The target was a bacterial DUF5615 domain-containing protein.

Target sequence: MKFLADMGISLRTVSWLRSVGYDVAHLSEQGLQKLPDHEILIKACAEERIILTIDLDFAQLLAVSGDSLPSVILFRLGNENYHLINQCLTVILSQCQEDLEAGAIISVNNETFRVRRLPI

Starting nanobody sequence: QLQLVESGGGLVQPGGSLRLSCEASGSVSSILLEAWYRQAPGKQRELVAWILSSGVINYADSVKGRFTISRDNAKNTVYLQMNSLRPEDTAIYYCAAVRTVRGRLRRHWGKGTPVTVSS

Computed backbone of the complex, before any changes:
């Protein structure tokens, strides 16, 4: 699995994901800090990456478009420190690989998560 | 229907240059992104570069400073200028496009053009 982290995701999460063997890109490392959300979706589709974000707008964009890809993991934790995000990712990546490869939005709240298969 | 045709591949010595072309025809007005991928024998396909219709460009780290992607909108053609070529650049190079089809993002592929870098 390959990932794209937007500006809301810490580079420490990116480093941790890389250390466990995942291919991860971060917008800030590519000089794309100002890329609009709809272009982030196009980029993720082209690069075959799952989006990691705290930005609710991605769910709305996918709902309006009716797209089945890319998959999005959306963190709605209230306190988006990287330790908590990394902990949630460990569980999601062990349990939801098939959903993420098929196309899904995974919403994460208070260390629980809900999977919705795309399109929504 | 969208068609993508690559050209410009061939045999070149290390340190040499090639320019690949990808001509798009058909439903070209709906293209949102064009990209170059490559696949070496026995390896997974990898992204080389892409260009958004907005003009934003990105490169794989392995080719930064050596390869340049550009687009001629009048010709519906995307180019990959490959300089300072190395044996590890040997691969089949594929053009790809992302566009909307009935409101959905779809990726389209060309047939590929082989590039061999050897002395």
């Amino acid at each position: 699995m390959k990932f794209l982290a937007d500006m809301g995701i810490s580079l420490r999460t990116v480093s941790w994901l890389r250390s466990v063997g995942y291919d991860v890109a971060h917008l800030s490392e590519q000089g794309l800090q100002k890329l609009p959300d709809h272009e982030i979706l196009i980029k993720a589709c082209a690069e075959e990456r799952i989006i990691l974000t705290i930005d609710l707008d991605f769910a709305q964009l996918l709902a309006v478009s009716g797209d089945s890809l890319p998959s999005v993991i959306l963190f709605r934790l209230g306190n988006e420190n990287y330790h908590l995000i990394n902990q949630c990712l460990t569980v999601i990546l062990s349990q939801c690989q098939e959903d993420l490869e098929a196309g899904a939005i995974i919403s994460v709240n208070n260390e629980t998560f809900r999977v919705r298969r795309l399109p929504i | 229907q969208l068609q993508l045709v690559e050209s410009g591949g061939g045999l070149v010595q290390p340190g040499g240059s090639l320019r690949l072309s990808c001509e798009a025809s058909g439903s070209v007005s709906s293209i949102l992104l064009e990209a170059w991928y490559r696949q070496a024998p026995g390896k997974q396909r990898e992204l080389v570069a892409w260009i958004l219709s907005s003009g934003v460009i990105n490169y794989a780290d392995s080719v930064k400073g050596r390869f340049t992607i550009s687009r001629d909108n009048a010709k519906n053609t995307v180019y990959l200028q490959m300089n300072s070529l190395r044996p590890e650049d040997t691969a089949i190079y594929y053009c790809a496009a992302v566009r909307t089809v009935r409101g959905r993002l779809r990726r389209h592929w060309g047939k590929g053009t082989p590039v061999t870098v050897s002395s």

Every structure and every effect on binding described here came from a computational prediction, and none was measured.

The first candidate carried L33→I in the binder's CDR1, and when this change was introduced, predicted binding was greatly weakened. The leucine had rested against I42 and A46 on a target helix, whereas the isoleucine variant could not be placed reliably on the target. Isoleucine is also hydrophobic but branches closer to the backbone, so shape probably mattered here.

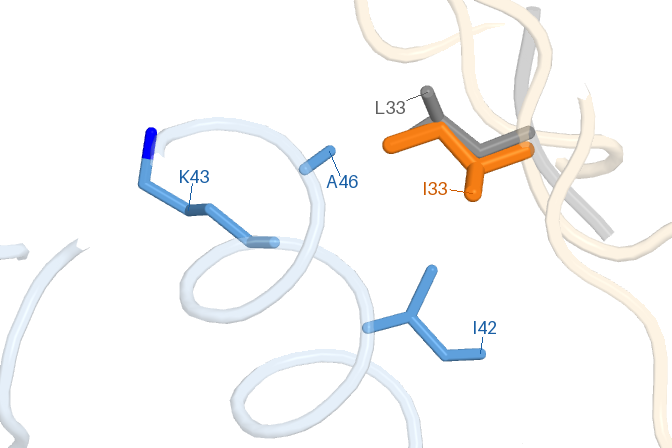
Binder change L33→I is shown with the old side chain in gray, the new one in orange, and target I42, K43 and A46 in blue. Here and below, any dashes link polar atoms that lie close in one sampled model; only those that persist from model to model count as bonds in the text.

S54→H, in CDR2, was predicted to strongly disfavor complex formation. The serine had made a hydrogen bond to target E39, and with histidine no dependable binding arrangement emerged. The ring may have been too bulky to stand in for a small hydroxyl.

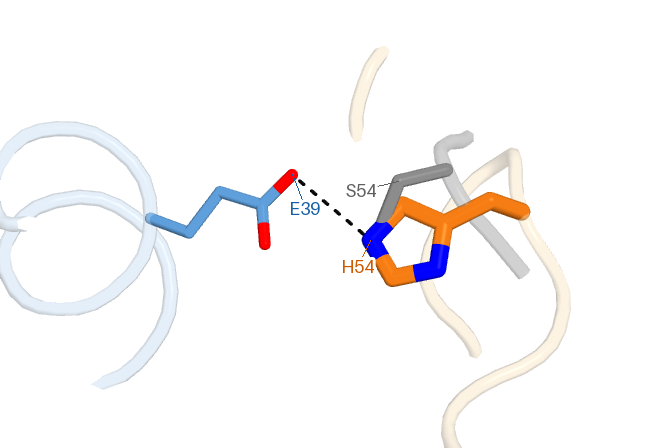
Binder change S54→H is shown beside target E39.

L32→V, in CDR1, seemed to diminish the computed affinity. The binder's L32 had leaned on target I42, and the valine variant's position on the target was uncertain. Being a carbon shorter, valine perhaps reached that hydrophobic side chain less well.

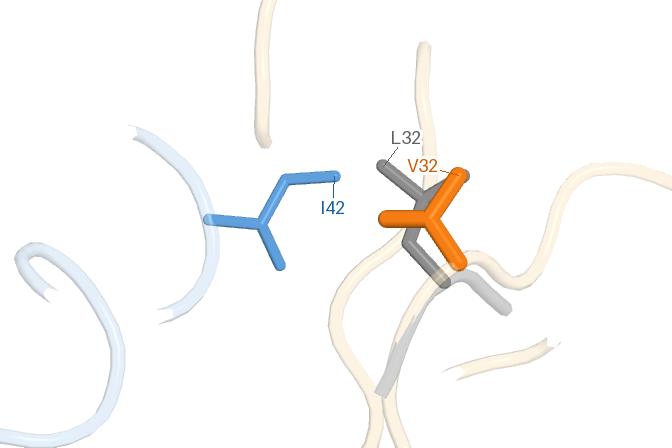
Binder change L32→V is shown beside target I42.

Following L105→H in CDR3, the binder was expected to hold the target less tightly. The leucine had lain against target C45 and D67, with its backbone hydrogen-bonded to D67. Histidine gave no trustworthy model of the complex, possibly because a rigid ring suited this site less well than an aliphatic chain.

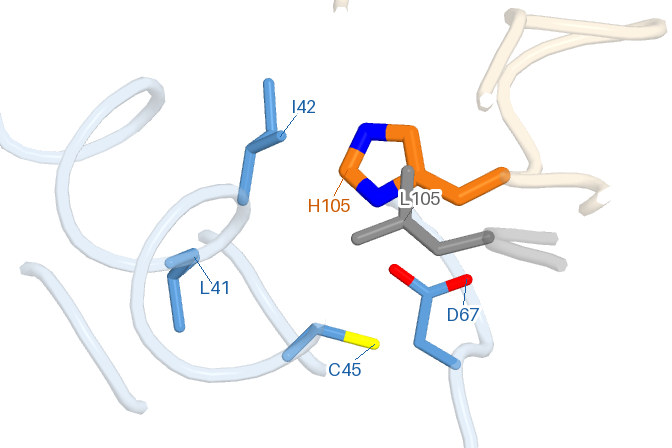
Binder change L105→H is shown with target L41, I42, C45 and D67.

On the next prediction, S54→K in CDR2 made binding much weaker. A lysine might have been expected to pair with target E39, the serine's hydrogen-bond partner, yet the variant found no convincing fit. Together with the histidine result, this suggested that small size mattered more here than complementary charge.

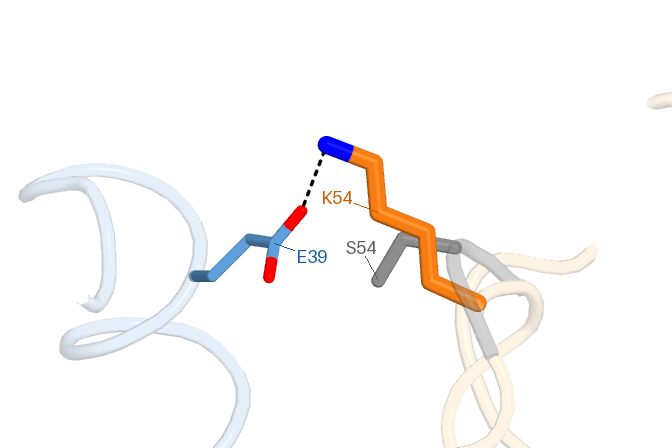
Binder change S54→K is shown beside target E39.

When L33→F was introduced into CDR1 of the current lead, still the starting design, modelled binding fell sharply. The leucine's packing against target I42 and A46 gave way to an uncertain complex. An aromatic ring probably needed more room than the helix surface allowed.

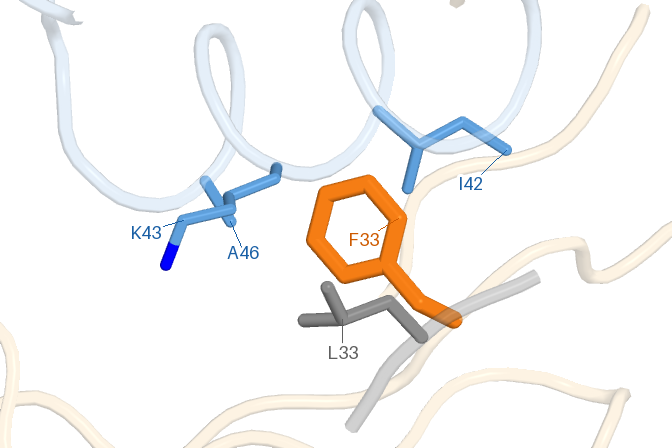
Binder change L33→F is shown with target I42, K43 and A46.

N58→H, in CDR2, likely favored complex formation according to the prediction, and this candidate became the current lead. The asparagine had only grazed target Q30, K43 and E47, whereas histidine settled against Q30. Its broader ring plausibly turned a marginal contact into a useful one.

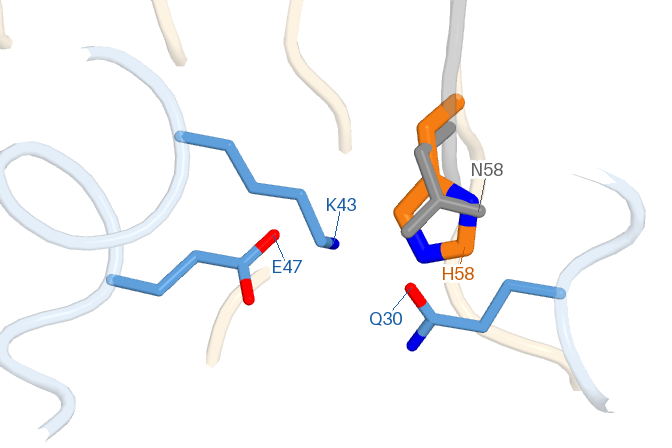
Binder change N58→H is shown with target Q30, K43 and E47.

R107→K, in CDR3, seemed to enhance the predicted affinity and was carried forward with H58. The arginine had both packed against target E48 and formed a salt bridge with it. Lysine kept only the salt bridge, while the binder's L105 gained a contact with target I42. The slimmer cation may have let the loop settle better without giving up the charge pair.

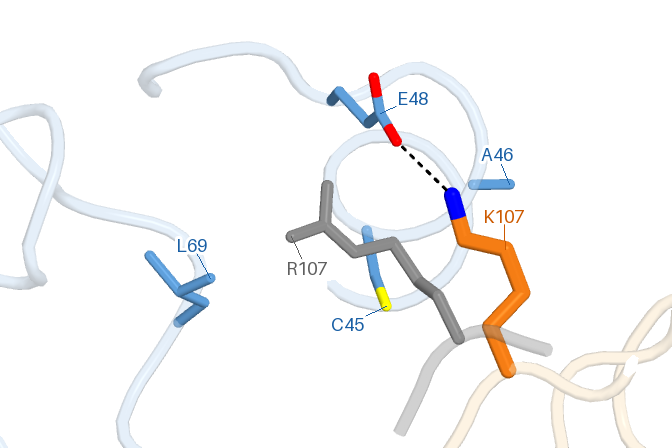
Binder change R107→K is shown with target C45, A46, E48 and L69.

Following L105→K in CDR3, the binder was predicted to bind far more tightly, and the change joined H58 and K107 in the current lead. Lysine preserved the leucine's contacts with target I42, C45 and D67, including the backbone hydrogen bond to D67. It also reached target L41 and formed a salt bridge with D67. Its long hydrocarbon stem apparently did the work of leucine, while its charged tip matched the acidic loop residue.

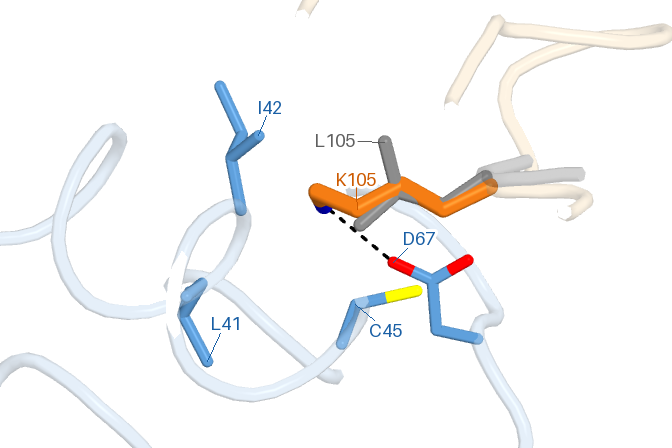
Binder change L105→K is shown with target L41, I42, C45 and D67.

As modelled, K105→E at the same CDR3 position made binding much weaker. In place of the lysine's packing and salt bridge, there was no reliably docked complex. Glutamate would have put a negative charge near target D67, making repulsion a likely cause.

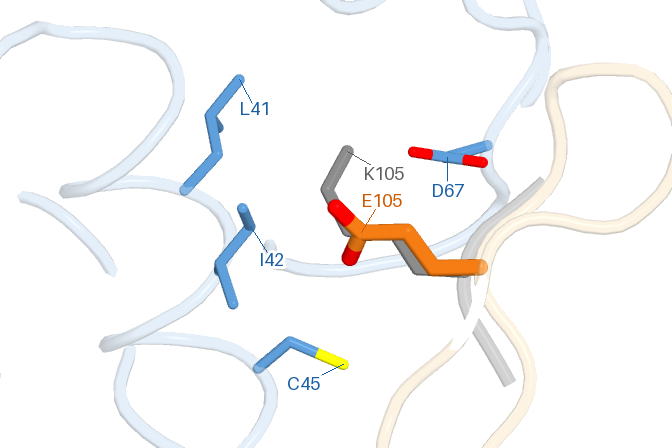
Binder change K105→E is shown with target L41, I42, C45 and D67.

When L52→F was introduced into CDR2 of the current lead, computed binding was severely weakened. The leucine had fitted against target E39 and I42, but the phenylalanine variant had no well-defined placement. As at binder position 33, a larger, stiffer side chain may have crowded the helix.

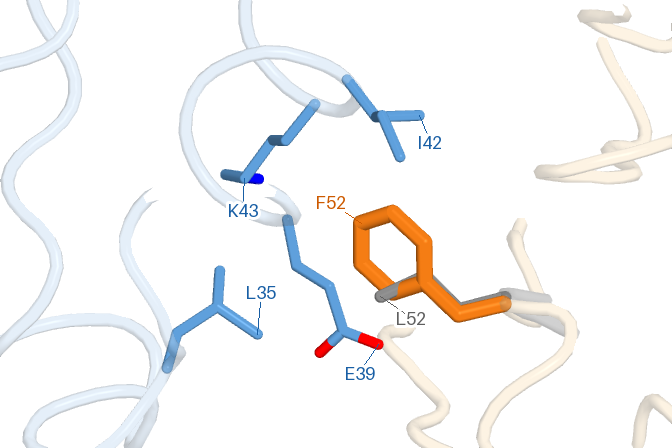
Binder change L52→F is shown with target L35, E39, I42 and K43.

L33→Y, in CDR1, was predicted to heavily disfavor complex formation. The leucine had covered target I42 and A46, and tyrosine left the binding geometry unresolved. Isoleucine, phenylalanine and tyrosine had now all fared badly, pointing to a preference for leucine's particular shape.

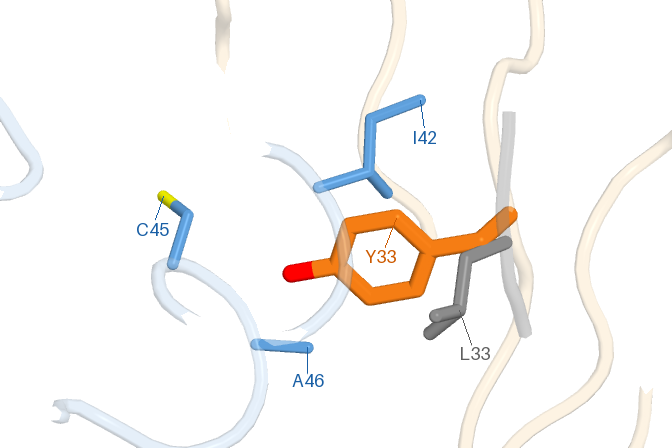
Binder change L33→Y is shown with target I42, C45 and A46.

K105→N, in CDR3, seemed to diminish the modelled affinity greatly. Asparagine still touched target D67 and hydrogen-bonded to it through both backbone and side chain. However, the salt bridge and the packing against target L41, I42 and C45 disappeared, and the binder's V98 lost contact with target C45 and A46. A short, neutral side chain apparently could not replace lysine's reach and charge.

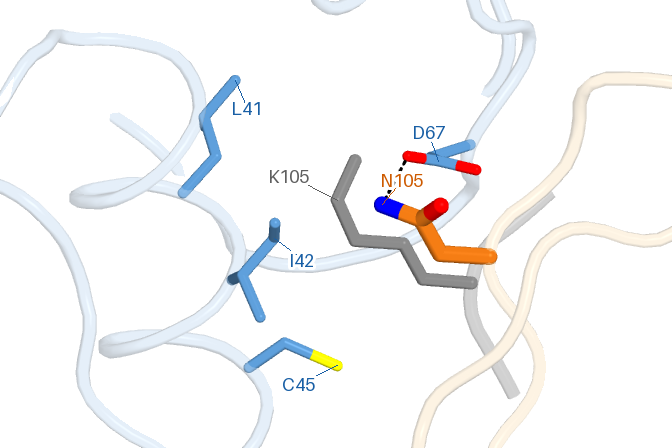
Binder change K105→N is shown with target L41, I42, C45 and D67.

Following K107→F in CDR3, the binder was expected to bind far less tightly. In the current lead, the lysine lay against target E48, formed a salt bridge with it, and hydrogen-bonded to the backbone of target C45 and A46. Phenylalanine merely rested on C45. Elsewhere, binder V56 gained a contact with target L35, but binder W50 parted from target L32, and binder V98 from target C45 and A46. Removing the polar anchor may therefore have shifted the wider interface.

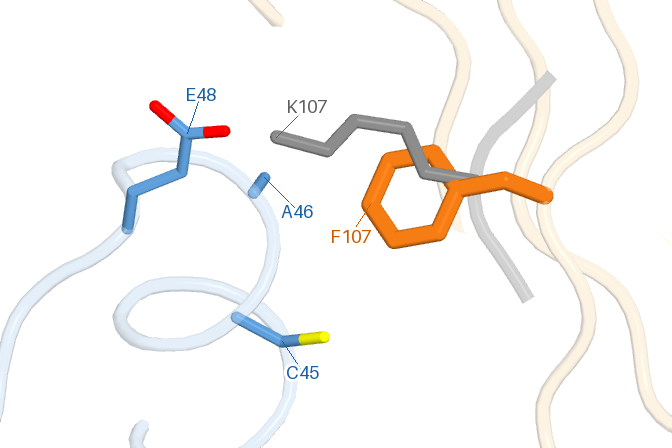
Binder change K107→F is shown with target C45, A46 and E48.

By the prediction, S53→R in CDR2 made essentially no difference to binding, so the current lead kept its serine. Neither residue made a persistent contact with the target, which probably explained why such a large difference in size and charge was tolerated.

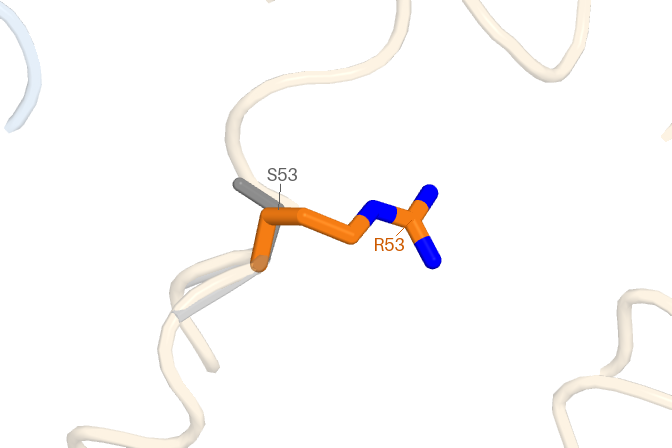
Binder change S53→R is shown, with no target residue near enough to be drawn.

When W50→R was introduced into CDR2, predicted binding dropped steeply. The tryptophan had spread across target L32, K43 and E47 and hydrogen-bonded to E47, while the arginine variant yielded no credible complex. Arginine could in principle pair with E47, but it probably could not replace the broad aromatic surface.

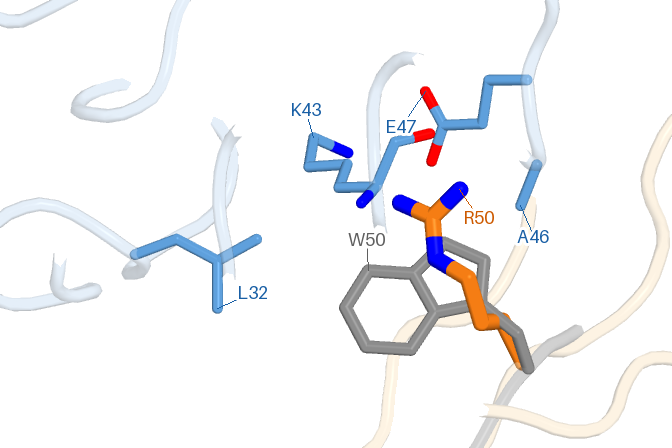
Binder change W50→R is shown with the variant laid onto the earlier design's pose, beside target L32, K43, A46 and E47.

L32→G, in CDR1, was computed to strongly disfavor complex formation. Glycine removed the side chain that had met target I42, and the binder could no longer be positioned with confidence. The loss of hydrophobic reach was a plausible cause, as with valine, and extra loop flexibility may have added to it.

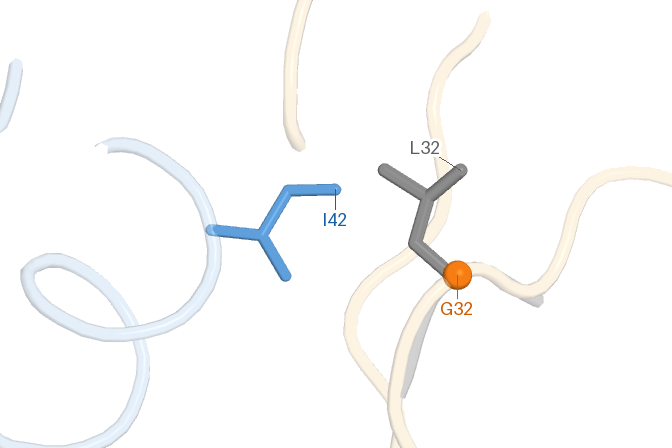
Binder change L32→G is shown beside target I42.

The best design overall combined N58→H, L105→K and R107→K. It ranked far above the starting nanobody in predicted binding, and its interface was modelled with confidence.

Final nanobody sequence: QLQLVESGGGLVQPGGSLRLSCEASGSVSSILLEAWYRQAPGKQRELVAWILSSGVIHYADSVKGRFTISRDNAKNTVYLQMNSLRPEDTAIYYCAAVRTVRGRKRKHWGKGTPVTVSS

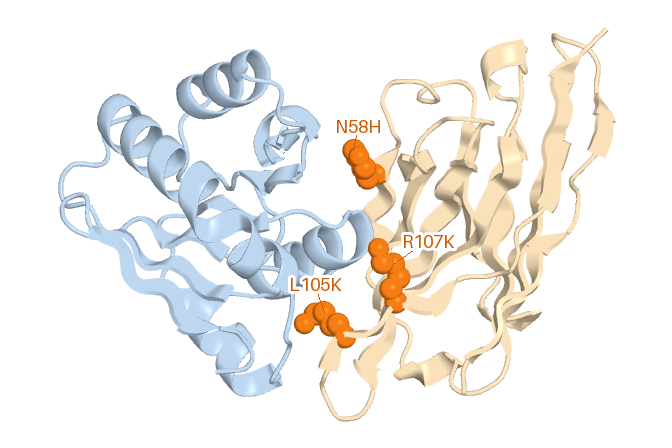
The whole final complex is shown with the target in pale blue, the binder in pale orange, and the side chains that differ from the start as orange spheres.

Taken together, the predictions favored a binder that covered the target helix around I42, C45 and A46 with aliphatic side chains and met the nearby acidic residues with positive charge. Binder leucines 32, 33 and 52 supplied much of that packing, alongside V98. In CDR3, lysine was preferred at 105, where it lay along the helix and paired with target D67, and at 107, where it engaged target E48 and the helix backbone. In CDR2, the favored residues were a broad tryptophan at 50, a small serine at 54 to hydrogen-bond with target E39, and a histidine at 58 against target Q30. Binder Y37, L47 and R104 also made contacts but, like V98, were never varied, while position 53 accepted arginine without benefit.

The predictions argued against shortening binder L32, altering the branching at 33, placing aromatic rings at 33 or 52, enlarging S54, or trading W50 for arginine. They also disfavored histidine, a short polar residue or an acid at 105, and an uncharged aromatic ring in place of the cation at 107.